# Designing a nanobody against an FHA domain

The surface this nanobody covers is mostly loops, with a few strand residues, and it mixes charged, polar and hydrophobic side chains. It belongs to an FHA domain-containing protein from Pseudomonadota. All structures and binding effects here are computed estimates, not measurements.

Target: MASLSQLVDSVVVTTFEVDKPEVRVGRRADNDIRIDEISVSGHHALIECVANAYLEGTVDYYITDRSSTNGTFVNDLRISDRQRLNSGDRVRIGWNEFRFVDEDESAMEKTAYILD

Starting nanobody: QVQLQESGGGLVQAGGSLRLSCTVSGRTSSRYAIGWFRQAAGKGREFVAAMSWDTGRTYHTDSVKGRFTISKDSAKNTMYLQMNSLKPEDTAVYYCAHISEGDDSEDDNPEYNWGQGTQVTVSS

Modelled complex:
Amino acid sequence: MASLSQLVDSVVVTTFEVDKPEVRVGRRADNDIRIDEISVSGHHALIECVANAYLEGTVDYYITDRSSTNGTFVNDLRISDRQRLNSGDRVRIGWNEFRFVDEDESAMEKTAYILD
Amino acid sequence: QVQLQESGGGLVQAGGSLRLSCTVSGRTSSRYAIGWFRQAAGKGREFVAAMSWDTGRTYHTDSVKGRFTISKDSAKNTMYLQMNSLKPEDTAVYYCAHISEGDDSEDDNPEYNWGQGTQVTVSS
Repeated sequence: MASLSQLVDSVVVTTFEVDKPEVRVGRRADNDIRIDEISVSGHHALIECVANAYLEGTVDYYITDRSSTNGTFVNDLRISDRQRLNSGDRVRIGWNEFRFVDEDESAMEKTAYILD
Repeated sequence: QVQLQESGGGLVQAGGSLRLSCTVSGRTSSRYAIGWFRQAAGKGREFVAAMSWDTGRTYHTDSVKGRFTISKDSAKNTMYLQMNSLKPEDTAVYYCAHISEGDDSEDDNPEYNWGQGTQVTVSS
């Protein structure tokens, strides 16, 4: 299971589950994760869950910016292409900060597979 | 329609402080924010800090948290950016911006009105 926890002043205020193959993020009500804050584009970002071809029973997570005005950032770097999310990554959508957690990846101790 | 007047830039030594001001005039929407952005030479414009005008909620990029404070004086329609513990890396043209949401439509994005910019130079 994966989640996106919103941070305000470094304190978790809301946690959203990432529990669909595609999770839409934006200001408009038709998103799966709605962030009703002025810096967020109506359809801002997309999170995808993709079955891992090499590790059976695992899911990789990716985020894409949907041509947002204020951008989508992973670990303080503005993304321009599909970006893999790792557990513990900081995600910023407009001015809103989140921490991404993938509980399956976190439970897999030091076994990490880096794919680029 | 919305006009922004920035002031307060200048030259300061590392570790020093400056306060930027942004005065807002003209007609604005019912929900908006005033934000500060900066652009270093040869780089893109980056978000620094913002405040939602009606709620007072503030936002800061990680590199300025704890050093920069955004505040307002509603009677003067003025937003302030207090910059402390300045570093050479903070050297940039600082722009204030009025940010509003578009109409209630599926494709609306935040709408920007920019100030003229004010130079901040931090010497080592």

Numbering runs sequentially along each chain, without an antibody numbering scheme. Each variant is built on and compared with the incumbent, the best design so far.

## Y32F and G102P

Problem: True or false: Y32F with G102P is predicted to favor binding.

Solution: False; predicted binding is essentially unaffected. In CDR1, Tyr32 grazes target Ile38, while Phe32 has no stable contact. In CDR3, glycine and proline alike only brush target Arg27.

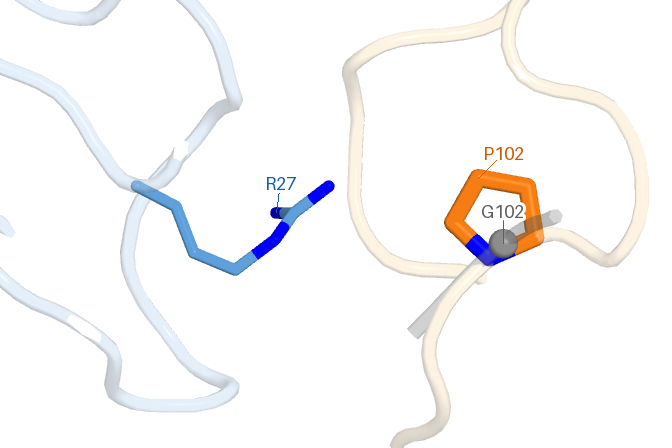
G102P near Arg27, with the old side chain gray, the new one orange and target residues blue. Throughout, dashed lines are the polar contacts of just the one model drawn; only those that persist from model to model count as bonds in the text.

## I99R

Problem: Is the nanobody expected to bind better with I99R?

Solution: No, worse. Ile99 in CDR3 rests against target Trp95. With arginine, no reliable binding arrangement emerges, so its contacts are unknown. A long, charged side chain probably suits this hydrophobic spot poorly.

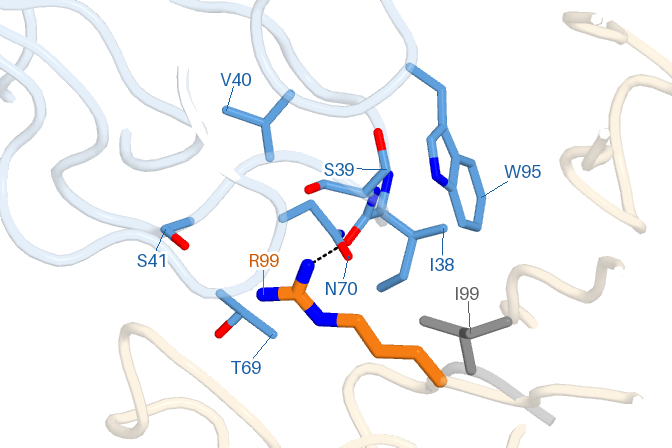
I99R with target Ile38, Thr69, Asn70 and Trp95.

## D107N

Problem: How would predicted binding shift with D107N?

Solution: It would probably not shift. Asp107 in CDR3 skims target His43. Asn107 lies against His43 and hydrogen-bonds to its backbone, while its own backbone bonds to that of target Gly42. These additions bring no evident gain.

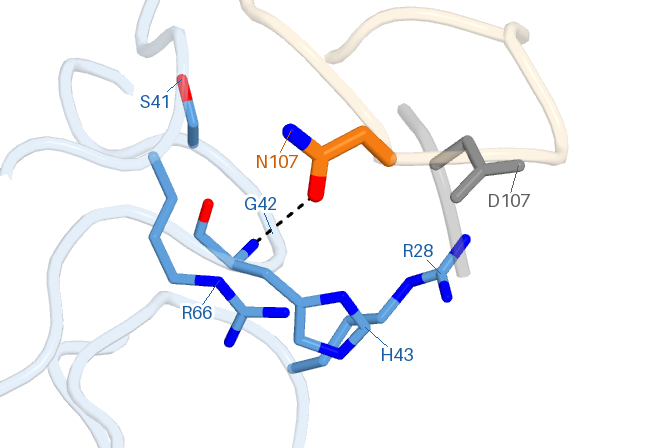
D107N near target Gly42 and His43.

## Y59F

Problem: Explain what Y59F does to modelled binding.

Solution: It enhances modelled binding and joins the incumbent. Either ring at this CDR2 position packs against target Glu37 and Trp95, and binder Glu101 loses contact with target Ile38. The contacts do not explain the gain, though removing a hydroxyl may make the ring easier to bury.

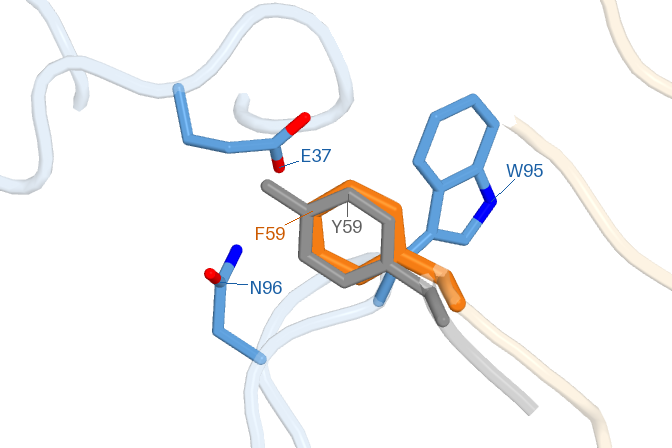
Y59F beside target Glu37 and Trp95.

## N109E

Problem: How would you describe the predicted impact of N109E?

Solution: Positive, most likely, and it is kept. Asn109 in CDR3 hydrogen-bonds to target Ser41 and Thr69. Glu109 does too, but also packs against Ser41 and bonds to the Thr69 backbone. The longer, charged acceptor seems well matched to these hydrogen-bond donors. Neighboring binder Asp108 gains a salt bridge to target Arg27 and packing against Arg28.

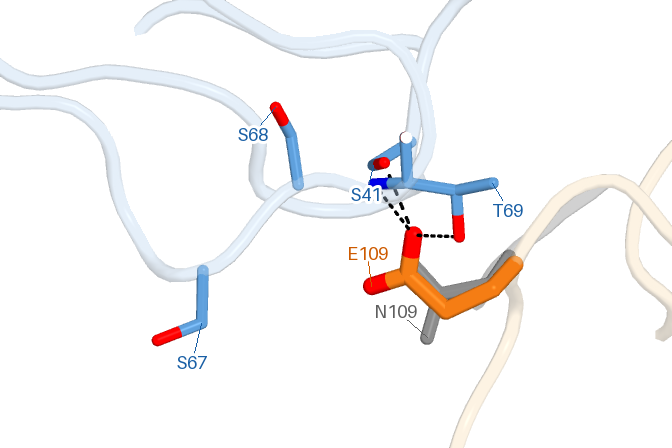
N109E with target Ser41, Ser67, Ser68 and Thr69.

## S29A

Problem: True or false: relative to the incumbent, S29A is expected to favor binding.

Solution: False; expected binding stays about level. Neither side chain at this CDR1 position keeps contact with the target. Binder Ile99 picks up target Ile38, without apparent benefit.

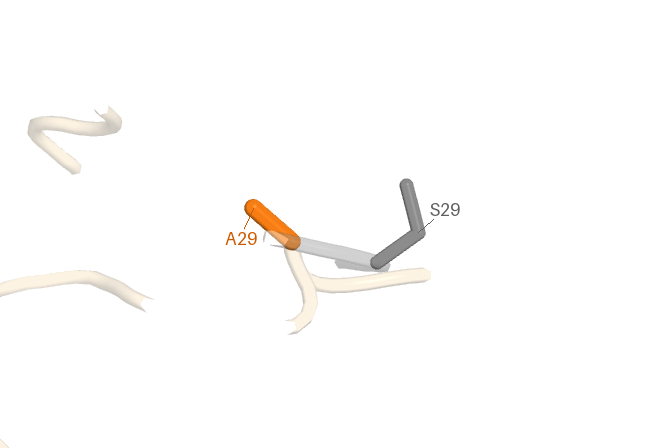
S29A, with no target residue close enough to draw.

## D108A and E109V

Problem: Does the modelled nanobody bind better with D108A and E109V?

Solution: No, worse. In CDR3, Ala108 makes backbone hydrogen bonds to target Arg27 and Gly42 but lacks aspartate's salt bridges to Arg27 and Arg28. Val109 gives up the hydrogen bonds to target Ser41 and Thr69, merely grazing Arg27 and Thr69. Binder Arg31 also leaves target Ile38. Losing the polar contacts probably hurts, but neither mutation is isolated.

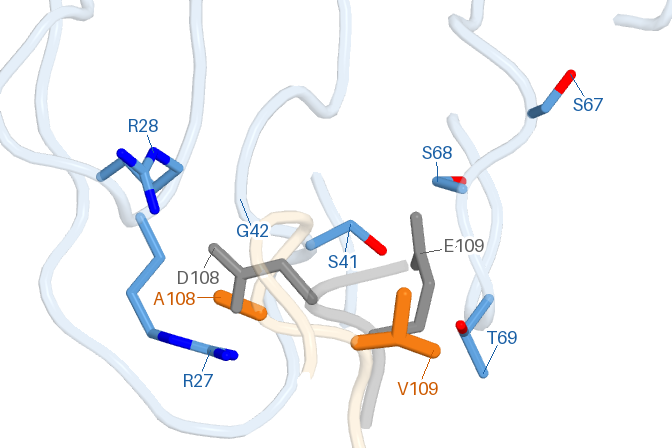
D108A and E109V with target Arg27, Arg28, Ser41 and Thr69.

## S52D and I99V

Problem: How would predicted binding shift if the nanobody took on S52D and I99V?

Solution: It would probably strengthen, and both mutations carry forward. In CDR2, Ser52 only brushes target Glu37 and Ile38, whereas Asp52 packs against Ile38. The smaller Val99 keeps isoleucine's contact with target Trp95, while binder Pro110 loses target Thr69. The fit may be snugger, but neither mutation can be credited alone.

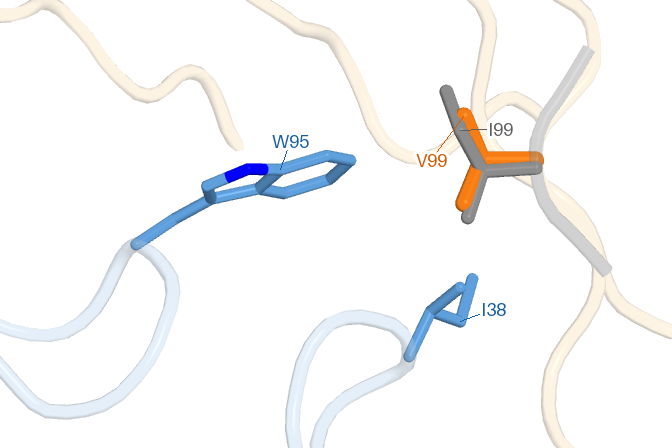
I99V near target Ile38 and Trp95.

## E101D

Problem: Explain what E101D does to computed binding.

Solution: It leaves computed binding about unchanged. The shorter CDR3 acid still touches target Ile38 and no longer crowds the like-charged target Asp36. Binder Asp103 gains a salt bridge to target Arg27, while Gly102 loses its backbone bond to that arginine. The shifts may cancel.

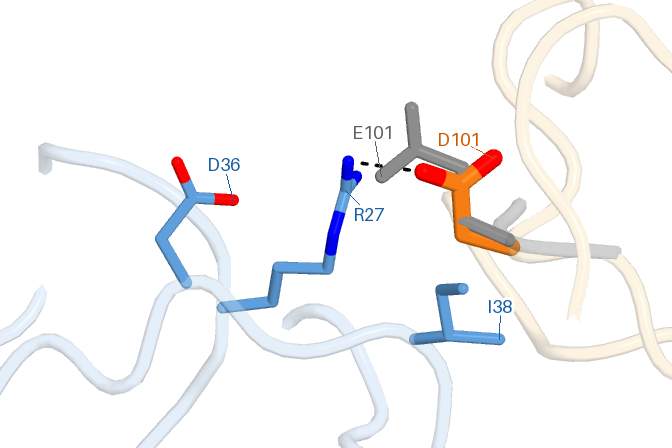
E101D with target Arg27, Asp36 and Ile38.

## A50F

Problem: How would you describe the expected impact of A50F on binding?

Solution: Negative, most likely. Alanine and phenylalanine at this CDR2 position both contact target Trp95, but the variant loses the salt bridge from framework Lys65 to target Glu97. The ring may be too bulky here, nudging the nanobody out of place.

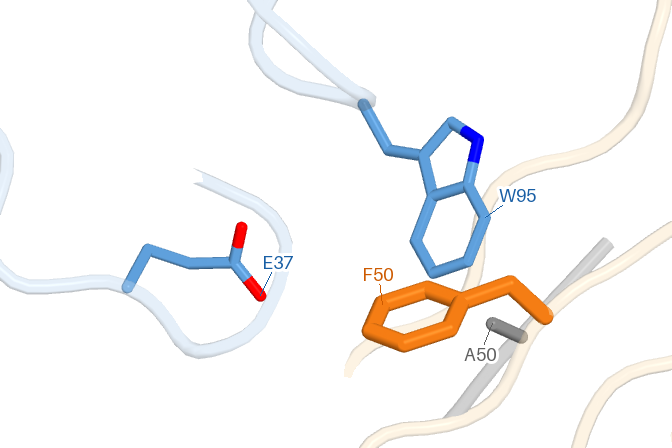
A50F beside target Glu37 and Trp95.

## D107S

Problem: True or false: D107S is predicted to favor binding.

Solution: False; the prediction hardly moves. Neither Asp107 nor Ser107 contacts the target consistently in this incumbent. Binder Gly102 and Asp108 lose their bonds to target Arg27 and Pro110 regains target Thr69, suggesting that CDR3 tolerates some rearrangement.

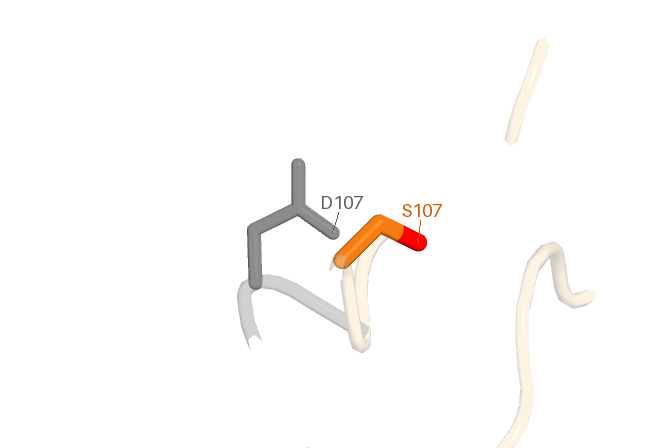
D107S, with no target residue within drawing range.

## R31L and V99I

Problem: Is binding expected to be better with R31L and V99I?

Solution: No, far worse. Arg31 in CDR1 forms a salt bridge with target Asp36 and lies against Ile38; leucine only skims Ile38. Ile99 contacts target Trp95 as valine does. Binder Gly102 and Asp108 also lose bonds to target Arg27. Since earlier incumbents carry Ile99, losing the arginine is the likelier cause, although it is not tested alone.

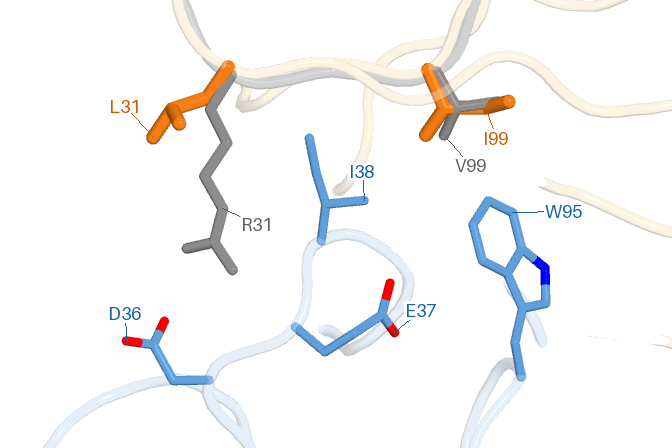
R31L and V99I with target Asp36, Ile38 and Trp95.

## S29A and E101D

Problem: How would modelled binding shift with S29A and E101D together?

Solution: It would probably not shift, as with each separately. Position 29 stays out of contact. Asp101 again keeps target Ile38 while avoiding Asp36, and binder Asp103 again pairs with target Arg27.

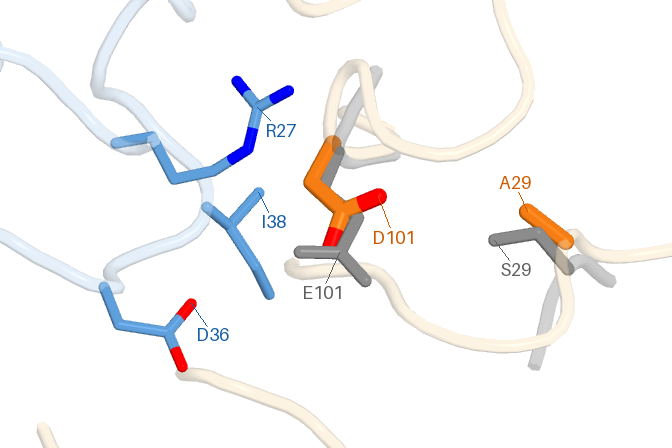
E101D and S29A, with target Arg27, Asp36 and Ile38.

## V99F

Problem: Explain what V99F does to predicted binding.

Solution: It impairs predicted binding. Valine contacts target Trp95, and phenylalanine reaches Ile38 and Thr69 as well. However, binder Arg31 loses its salt bridge to target Asp36, and Gly102 its backbone bond to target Arg27. The ring apparently makes room for itself at the expense of polar contacts.

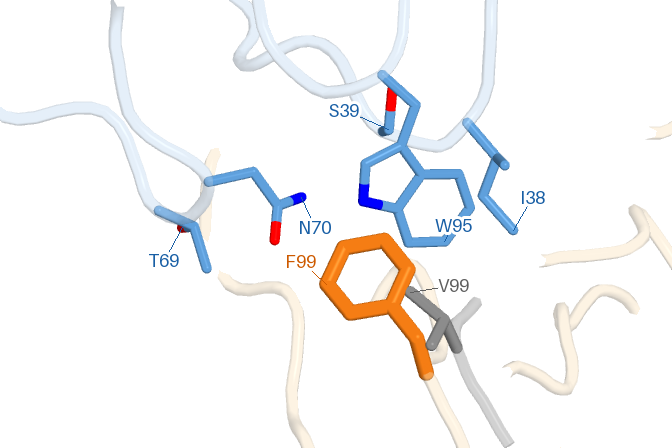
V99F among target Ile38, Thr69 and Trp95.

## D52V and Y112W

Problem: How would you describe the computed impact of D52V with Y112W?

Solution: Strongly negative, most likely. Val52 packs against target Ile38 just as aspartate does. In CDR3, Trp112 keeps tyrosine's hydrogen bond and packing with target Asn70 but trades Thr69 for Trp95. The salt bridge from binder Lys65 to target Glu97 disappears. These changes hardly explain so large a drop, and either mutation could be responsible.

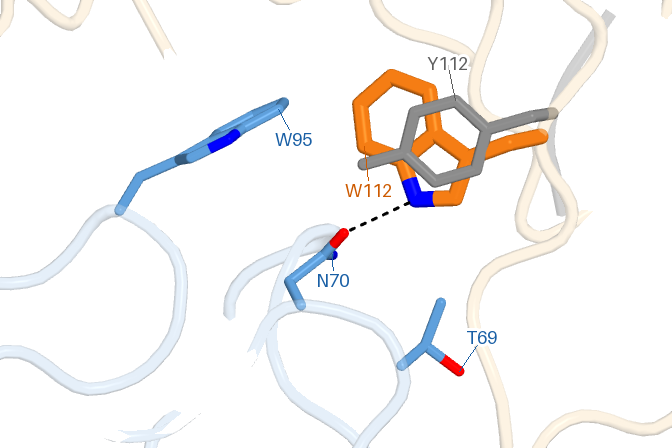
Y112W with target Thr69, Asn70 and Trp95.

## F59Y and E109N

Problem: True or false: F59Y with E109N is expected to favor binding.

Solution: False; it is expected to disfavor binding. Tyr59 retains the contacts with target Glu37 and Trp95. Asn109 hydrogen-bonds to target Ser41 but loses Thr69, and binder Asp108 loses its salt bridge to target Arg28. The result agrees with the separate gains from Y59F and N109E.

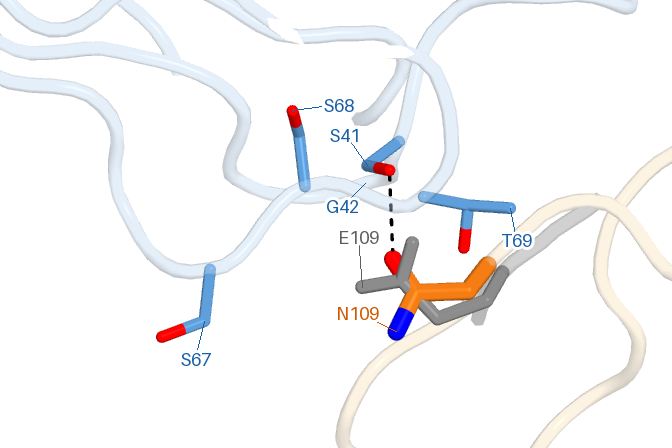
E109N near target Ser41 and Thr69.

## What this target wants from a binder

The best design carries S52D, Y59F, I99V and N109E. It is predicted to bind far better than the starting nanobody, with a confidently modelled interface.

Final nanobody: QVQLQESGGGLVQAGGSLRLSCTVSGRTSSRYAIGWFRQAAGKGREFVAAMDWDTGRTFHTDSVKGRFTISKDSAKNTMYLQMNSLKPEDTAVYYCAHVSEGDDSEDDEPEYNWGQGTQVTVSS

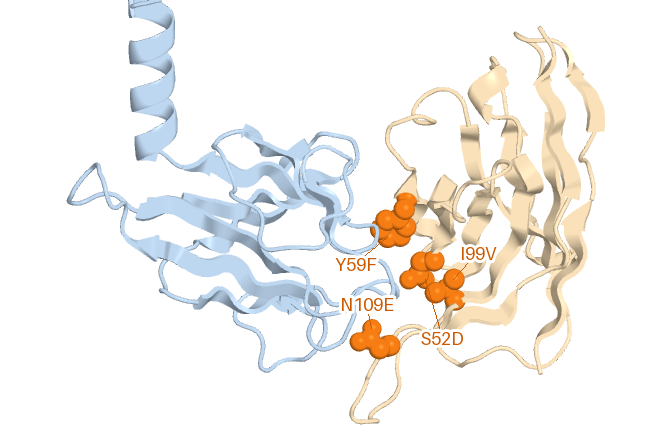
The final complex, with the target pale blue, the nanobody pale orange and side chains that differ from the start as orange spheres.

The predictions favor a close hydrophobic fit around target Trp95, supplied by binder Ala33, Phe47, Ala50, Phe59 and Val99. Position 59 does better without a hydroxyl. Position 50 appears to need a small side chain, and position 99 a compact aliphatic one.

Around that core, the predictions favor polar partners. Binder Arg31 pairs with target Asp36, Asp108 with Arg27 and Arg28, and Glu109 with Ser41 and Thr69. Binder Asp52 rests against target Ile38, Pro110 against Ser39 and Val40, and Tyr112 against Thr69 and Asn70. Framework Asp62 and Lys65 add salt bridges to target Arg90 and Glu97.

The predictions argue against phenylalanine at 50 or 99, arginine at 99, and the paired mutations that put hydrophobic residues in place of Arg31, Asp52, or Asp108 and Glu109. The substitutions tried at 29, 32, 101, 102 and 107 make little predicted difference, even where they add contacts.